Q: The target is a cupin from Actinomycetes: MTAAPIDLFSSFIHLDRSGQVSAGQPVFDSERDGWQVMTFHVETDADVHGDHWEIHTEADELVSCLTGGIRLHFRPEQPGEQTEGEAEGEAGGRTEEQVEEQVEEEIKLAAGTAVIVPRGRWHRITLDGPSDIMSVTLPRGSRLKKRTEV

The starting nanobody is: QVQLVETGGGLVQPGGSLRLSCTASGFTLNNFTMNWVRQAPGKGLEWLSLIFQYSDYTSYADSVKGRFTISRDNAKNTLYLQMNSLQPDDTAVYFCARAAREPRIGDVDDLSRWGQGTQVTVSS

Folding the sequences together gives this model.
């Protein structure tokens, strides 16, 4: 019995709940209840969805930098909706308007490092230069959202 | 300077064939998943086909499956779309585009760099 090498750039690796590991079709399958290990060469911020936030809602994601350098940015958590204040009374007014300060949390990844992206956190990637990225992602429930809404 | 330049469009009669070319400069085409997309007059973008990075895996929209063939020549850094059995509703501007990471089949919002387009007109 002979194992053969798998070219990580031409195949996705599929990990299922039974413990089976296979090289599969290179399709991001957003309905899949299984993990994908995906390797990409990227050269510009547009190659990593430069105008978008990304979220994975059903599992944490591992993002690894294999070559080059990348940065992960997390969108600031939005405060809970403020309810409108009562008509003036002694109950103390509560202002409804807020302007949330937009402070992105940033994590730099050099080659050979990785970060765990918590489920439910909107995030995006930027590049310090051409890079190779490997992610371990559960695709189900993943969404993209345009970053700028003004 | 990354560029994609489509050529090979033109006027063709119904039932005819054309081959579109998309020459890449400033990057290695094989490193990226490459796509063809079209826009008919007054319509939105319609994804047509892709060929995966480093691979011969391809996929097609149902509207063109069996009539169109995507291919890549790495030595010329050129993507092709062979279009057969053309009909008037194939009239459109045709674009090649490279995908961002995690490409989803048929999702034009995942495309990170676009060519300028080439016009294909199918009419008697």
């Amino acid at each position: 019995m002979t194992a053969a090498p798998i070219d990580l750039f031409s195949s996705f690796i599929h990990l299922d709940r039974s413990g089976q590991v296979s090289a599969g079709q290179p399709v991001f399958d957003s309905e899949r209840d299984g993990w994908q290990v995906m390797t990409f060469h990227v050269e510009t911020d547009a190659d990593v969805h430069g105008d978008h936030w990304e979220i994975h809602t059903e599992a944490d994601e591992l993002v690894s930098c294999l070559t080059g350098g990348i940065r992960l940015h997390f969108r600031p958590e939005q405060p809970g909706e403020q309810t409108e204040g009562e008509a003036e009374g002694e109950a103390g007014g509560r202002t409804e308007e807020q302007v949330e300060e937009q402070v992105e949390e940033e994590i730099k990844l050099a080659a050979g490092t990785a970060v765990i992206v918590p489920r439910g956190r909107w995030h995006r990637i930027t590049l310090d230069g051409p890079s190779d990225i490997m992610s371990v992602t559960l695709p189900r429930g993943s969404r993209l959202k345009k970053r700028t809404e003004v | 300077q990354v560029q994609l330049v489509e050529t090979g469009g033109g006027l063709v009669q119904p039932g005819g064939s054309l081959r579109l070319s998309c020459t890449a400069s400033g990057f290695t085409l094989n490193n990226f998943t490459m796509n063809w997309v079209r826009q008919a007059p007054g319509k939105g973008l319609e994804w047509l086909s892709l060929i995966f990075q480093y691979s011969d895996y391809t996929s097609y929209a149902d509207s063109v499956k069996g009539r169109f063939t995507i291919s890549r020549d790495n030595a010329k850094n050129t993507l092709y779309l062979q279009m057969n059995s053309l009909q008037p509703d194939d009239t459109a501007v045709y674009f090649c585009a490279r995908a961002a990471r995690e490409p989803r089949i048929g999702d034009v919002d995942d495309l990170s760099r676009w060519g300028q387009g080439t016009q294909v007109t199918v009419s008697s």

A: All structures and binding outcomes here are computed predictions, not assay results.

Q: With each chain numbered sequentially, judge the binder's I105R variant: does binding drop?

A: No, predicted binding climbs. Ile105 in CDR3 rests against target Val27, whereas arginine finds no lasting partner, so the contacts don't explain the gain. This candidate becomes the working design.

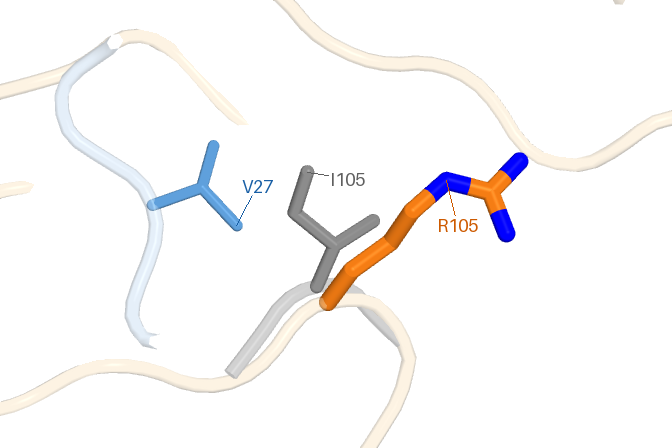
I105R beside target Val27, with the old side chain gray, the new one orange and the target blue. Here and below, any dashes link polar atoms that lie close in one sampled model; the text counts only contacts that most of the models share.

Q: Estimate whether F52Y/S112R improves, impairs or maintains binding.

A: It likely impairs it. In CDR2, Tyr52 keeps target Pro26 but trades Ser10 and Phe12 for Val27. In CDR3, Arg112 hydrogen-bonds to target His49, where serine bonds to Asp47. This candidate alone can't apportion blame, and neither substitution is kept.

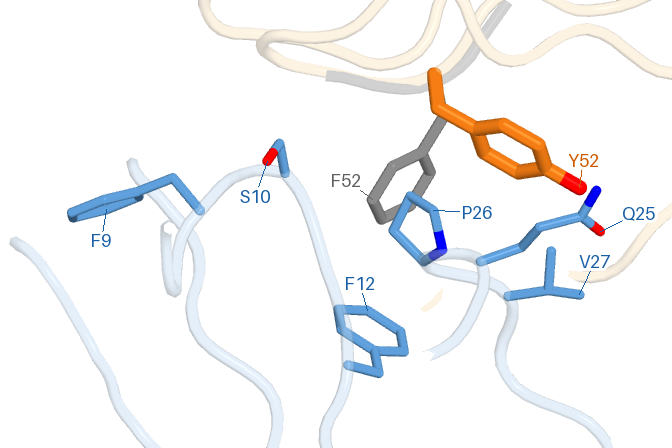
F52Y among target Ser10, Phe12, Pro26 and Val27.

Q: Does E102G/P103F compromise recognition of the target?

A: No, predicted recognition improves. CDR3's Glu102 lies against target Phe28, Met38 and Phe40, but also near the acidic Glu54 and Glu61. Glycine gives up most of that packing, and Phe103 only grazes target Phe28, where proline meets Phe40. Relief of charge repulsion may outweigh the lost contact, though neither substitution is isolated. Both carry forward.

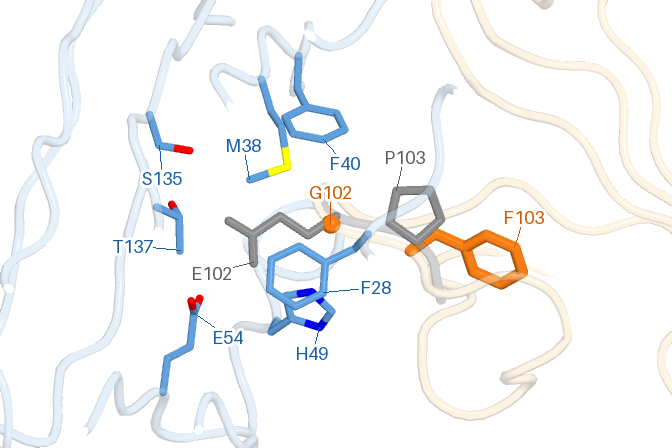
E102G/P103F with target Phe28, Met38, Phe40 and Glu54.

Q: Is S112F an upgrade?

A: No, more of a predicted sidegrade. Phenylalanine keeps contact with target Ala46 but loses serine's hydrogen bond to Asp47, suggesting that bond is dispensable. The working design retains Ser112.

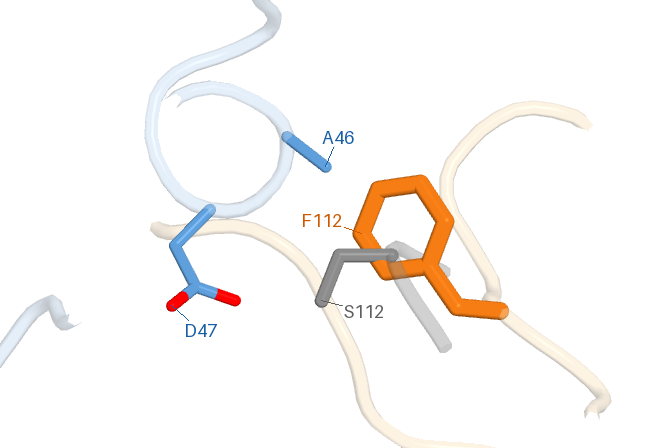
S112F beside target Ala46 and Asp47.

Q: Judge F27K: does binding drop?

A: Yes, predicted binding drops sharply. Phe27 in CDR1 only brushes target Glu43, and lysine makes no stable contact. Binder Tyr54 also loses target Ser10. The ring may support the loop's shape, which would explain more than its direct contact does.

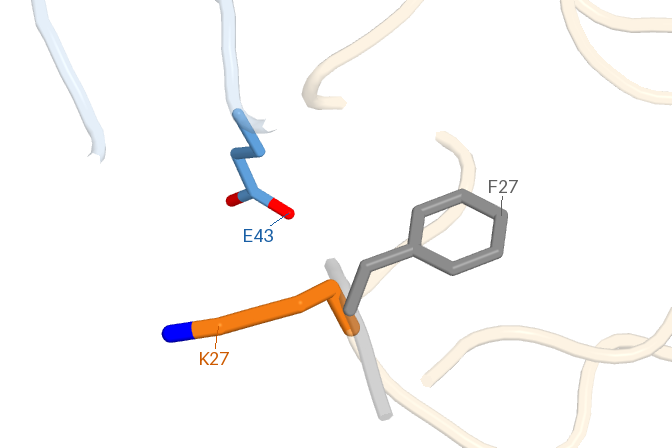
F27K near target Glu43.

Q: Would R101D improve, impair or maintain binding?

A: It likely impairs it. CDR3's Arg101 lies against target Phe40 and Val48, hydrogen-bonds through its backbone to Asp47 and His49, and forms a salt bridge with Glu54. Aspartate keeps everything but the bridge. The cost may come from placing a negative charge among hydrophobic and acidic neighbours.

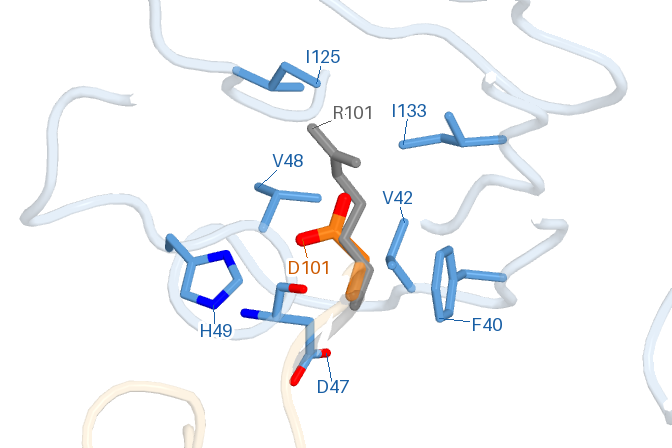
R101D with target Phe40, Asp47, Val48 and His49.

Q: Does G26D/F103L compromise recognition?

A: No, modelled recognition is essentially unaffected. CDR1 position 26 has no settled target contact either way, and binder Leu103 skims target Phe28 just as phenylalanine does. Neither position appears to contribute much directly, and the working design stays unchanged.

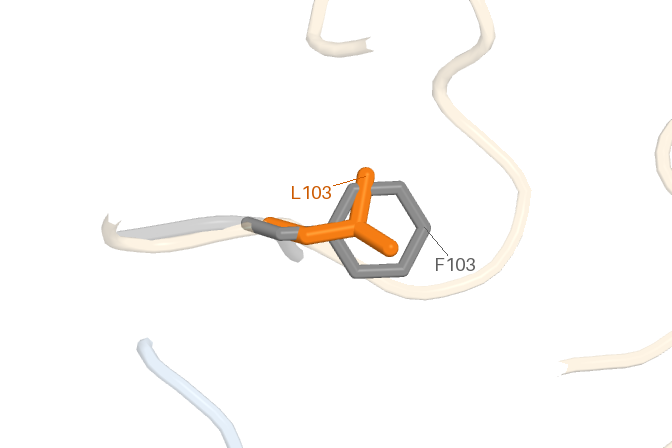
F103L, with no target residue close enough to draw.

Q: Is R98H/R101Y an upgrade?

A: No, a large predicted downgrade. In CDR3, His98 replaces a salt bridge to target Asp47 with a hydrogen bond, and binder Ser112 loses its own bond to that residue. Tyr101 keeps the backbone bonds and reaches target Ile125, Ile133 and Ser135, but loses the Glu54 bridge. The added packing apparently can't offset the pair's costs.

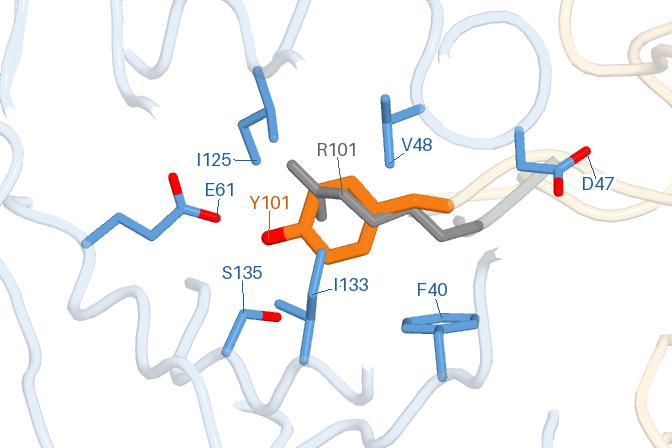
R101Y among target Phe40, Ile125, Ile133 and Ser135.

Q: Judge F52Y on its own: does binding drop?

A: Yes, it drops steeply in the prediction. The ring again leaves target Ser10 and Phe12 for Val27, and binder Tyr57 loses target Pro26. Tyrosine adds only a hydroxyl, so this spot probably lacks the room or the polar partner to accept one. Phe52 stays.

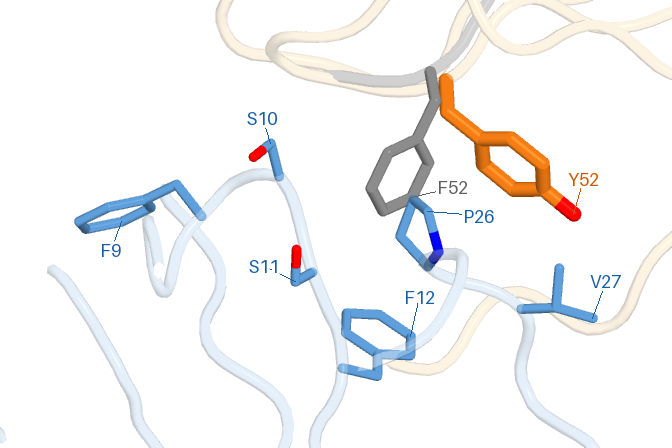
F52Y with target Ser10, Phe12, Pro26 and Val27.

Q: What is your estimate for Q53L?

A: It likely impairs binding severely. CDR2's Gln53 hydrogen-bonds to the backbone of target Phe9 and Thr39, which a leucine side chain cannot do. This candidate has no reliably modelled binding arrangement, so its new contacts can't be described.

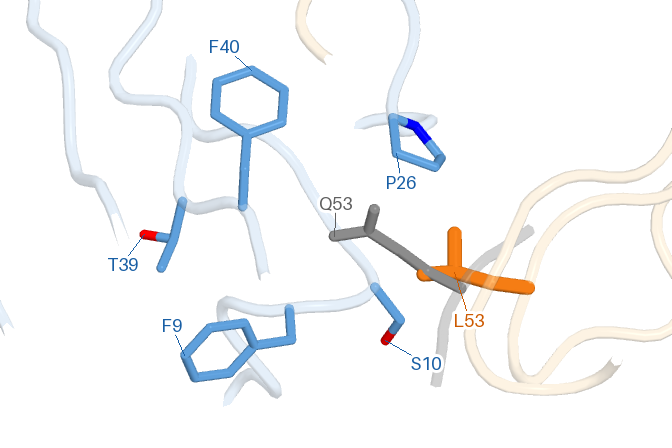
Q53L near target Phe9, Thr39 and Phe40.

Q: Does G102I compromise recognition?

A: Yes, predicted recognition is compromised. Binder Gly102 lightly touches target Phe28 and Phe40, while isoleucine settles against Phe28. Firmer contact brings no benefit, perhaps because a branched side chain restricts a loop shape that glycine allows.

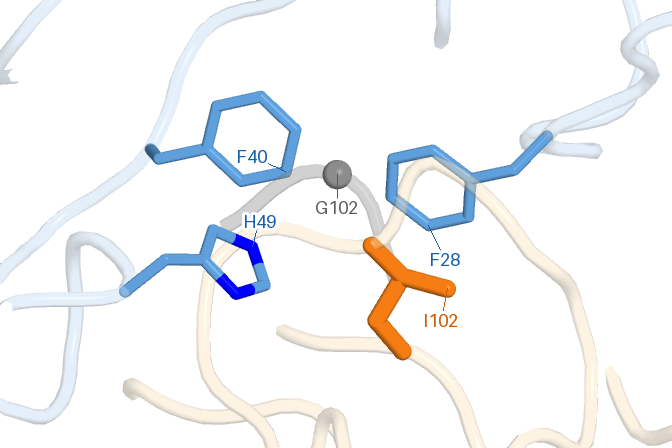
G102I beside target Phe28, Phe40 and His49.

Q: Is F32Y an upgrade?

A: No, a major downgrade as modelled. CDR1's Phe32 sits against target His41 and Glu43. Tyrosine gains hydrogen bonds to target Glu43 and Asp47 but leaves His41. Those bonds may not repay the lost packing and the cost of stripping water from two carboxylates.

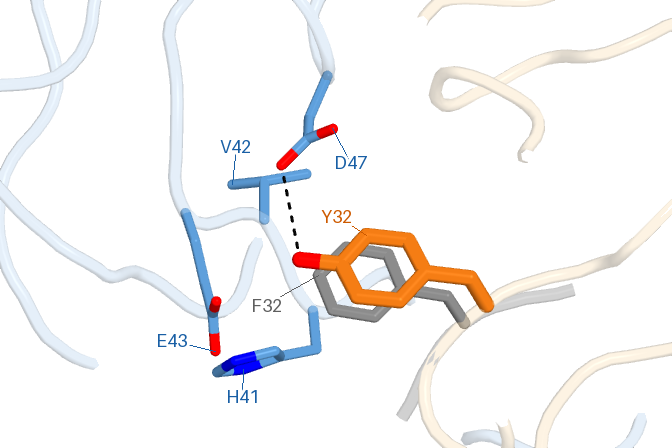
F32Y with target His41, Glu43 and Asp47.

Q: Judge R104L: does binding drop?

A: Yes, computed binding drops. Arg104 in CDR3 makes glancing contact with target Phe28, Ser142 and Leu144, whereas leucine lies against Pro26. Arginine's reach or charge may suit this spot, though such light contacts leave the reason uncertain.

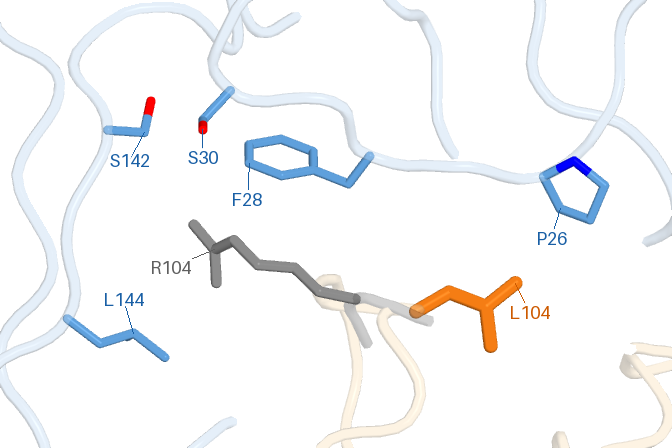
R104L among target Pro26, Phe28, Ser142 and Leu144.

Q: Should G26Y improve, impair or maintain binding?

A: It likely maintains it. Neither glycine nor tyrosine holds a target contact here. Together with the earlier aspartate, this suggests a tolerant position outside the interface. The working design keeps Gly26.

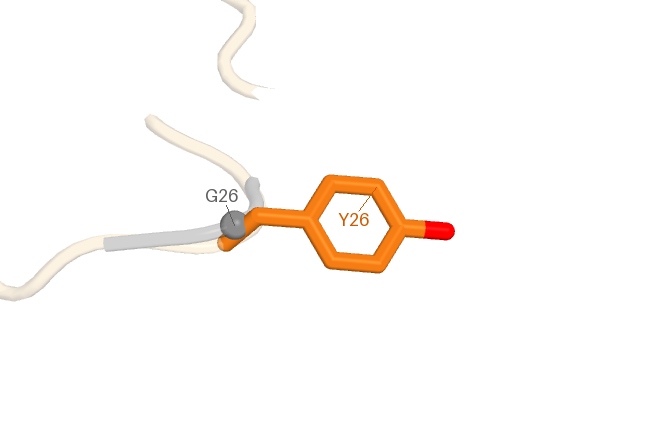
G26Y, with no target residue near enough to show.

Q: Does Y54R compromise recognition?

A: No, recognition is predicted to improve. In CDR2, arginine preserves tyrosine's packing against target Phe9 and Ser10 and adds a backbone hydrogen bond to Ser10. That extra bond plausibly seats the loop more securely. Arg54 joins the working design.

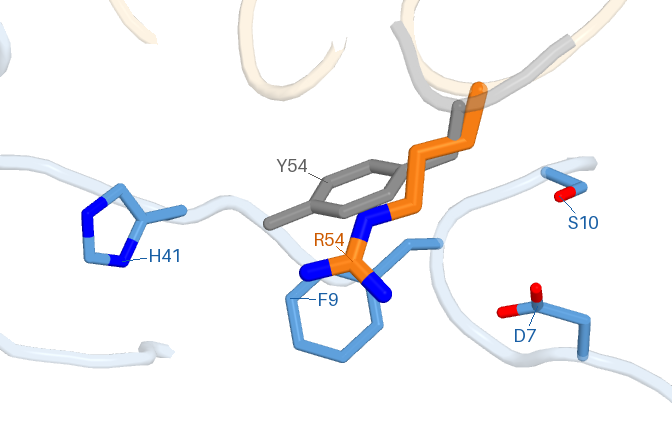
Y54R with target Asp7, Phe9, Ser10 and His41.

Q: Is R98H alone an upgrade?

A: No, a steep predicted downgrade. Histidine, shorter and mostly neutral, scarcely reaches target Asp47, and the salt bridge disappears. Binder Ser112 also loses its packing there. Binder Arg101 gains a bridge to target Glu61 without rescuing the candidate, so the pairing with Asp47 appears especially important.

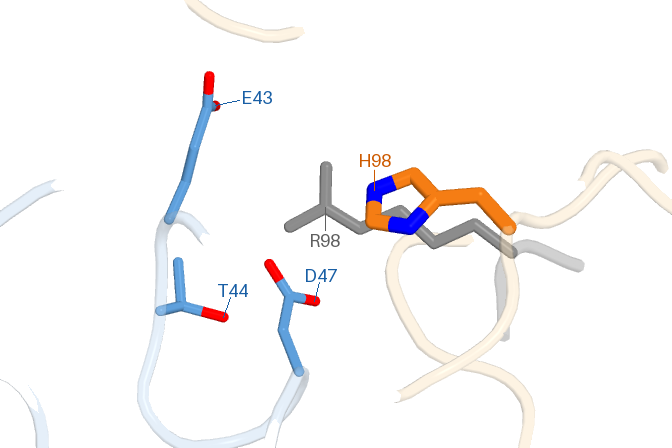
R98H near target Glu43, Thr44 and Asp47.

Q: Judge Q53F: does binding drop?

A: Yes, predicted binding falls heavily. The ring meets target Phe9, Phe12 and Pro26 but forfeits glutamine's bonds to the target backbone. Despite new packing elsewhere, binder Phe52, Arg54 and Ser55 each lose an interaction with target Ser10. As with leucine, hydrophobic bulk seems a poor replacement for the amide.

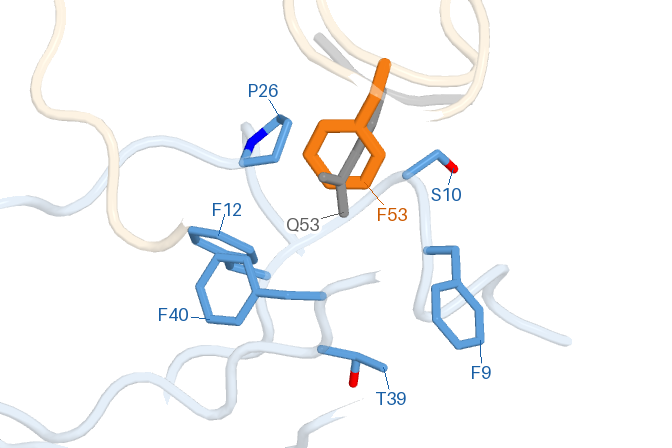
Q53F among target Phe9, Ser10, Phe12, Pro26 and Thr39.

Q: Estimate whether R101V improves, impairs or maintains binding.

A: It likely maintains it. Valine loses the bridge to target Glu54 but preserves the packing against Phe40 and Val48 and the backbone bonds to Asp47 and His49. The bridge therefore looks optional, and aspartate's penalty more likely reflects its negative charge. Arg101 stays.

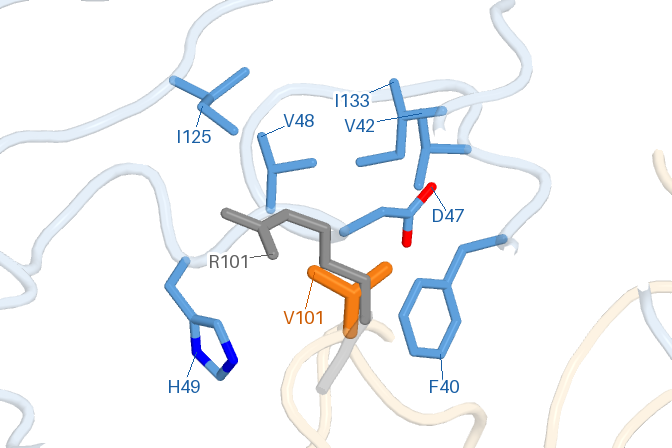
R101V with target Phe40, Asp47, Val48 and His49.

Q: Which candidate ranks best overall?

A: The one carrying Y54R/E102G/P103F/I105R, which has a confidently modelled interface and is predicted to bind far better than the start: QVQLVETGGGLVQPGGSLRLSCTASGFTLNNFTMNWVRQAPGKGLEWLSLIFQRSDYTSYADSVKGRFTISRDNAKNTLYLQMNSLQPDDTAVYFCARAARGFRRGDVDDLSRWGQGTQVTVSS

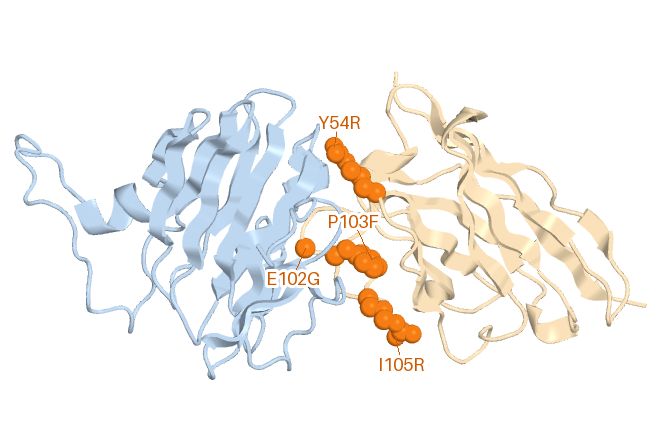
The whole final complex, with the target pale blue, the binder pale orange and the substituted side chains as orange spheres.

Q: What does this target want from a binder?

A: The predictions favor two polar anchors on the binder: Gln53, whose amide bonds to the backbone of target Phe9 and Thr39, and Arg98, whose charge pairs with target Asp47. They favor phenylalanine over tyrosine at binder positions 32 and 52, against target His41 and Phe12 respectively, and over lysine at 27, possibly for loop support.

Arginine is preferred to tyrosine at binder position 54, isoleucine at 105 and leucine at 104. Position 101 appears to need its backbone bonds and a side chain that fits against target Phe40 and Val48, as arginine and valine both do. Glycine suits 102, while 26, 103 and 112 tolerate some variety.

The predictions argue against acidic side chains near target Glu54, hydroxyls added to the interface rings at 32 and 52, and trading either polar anchor for extra packing.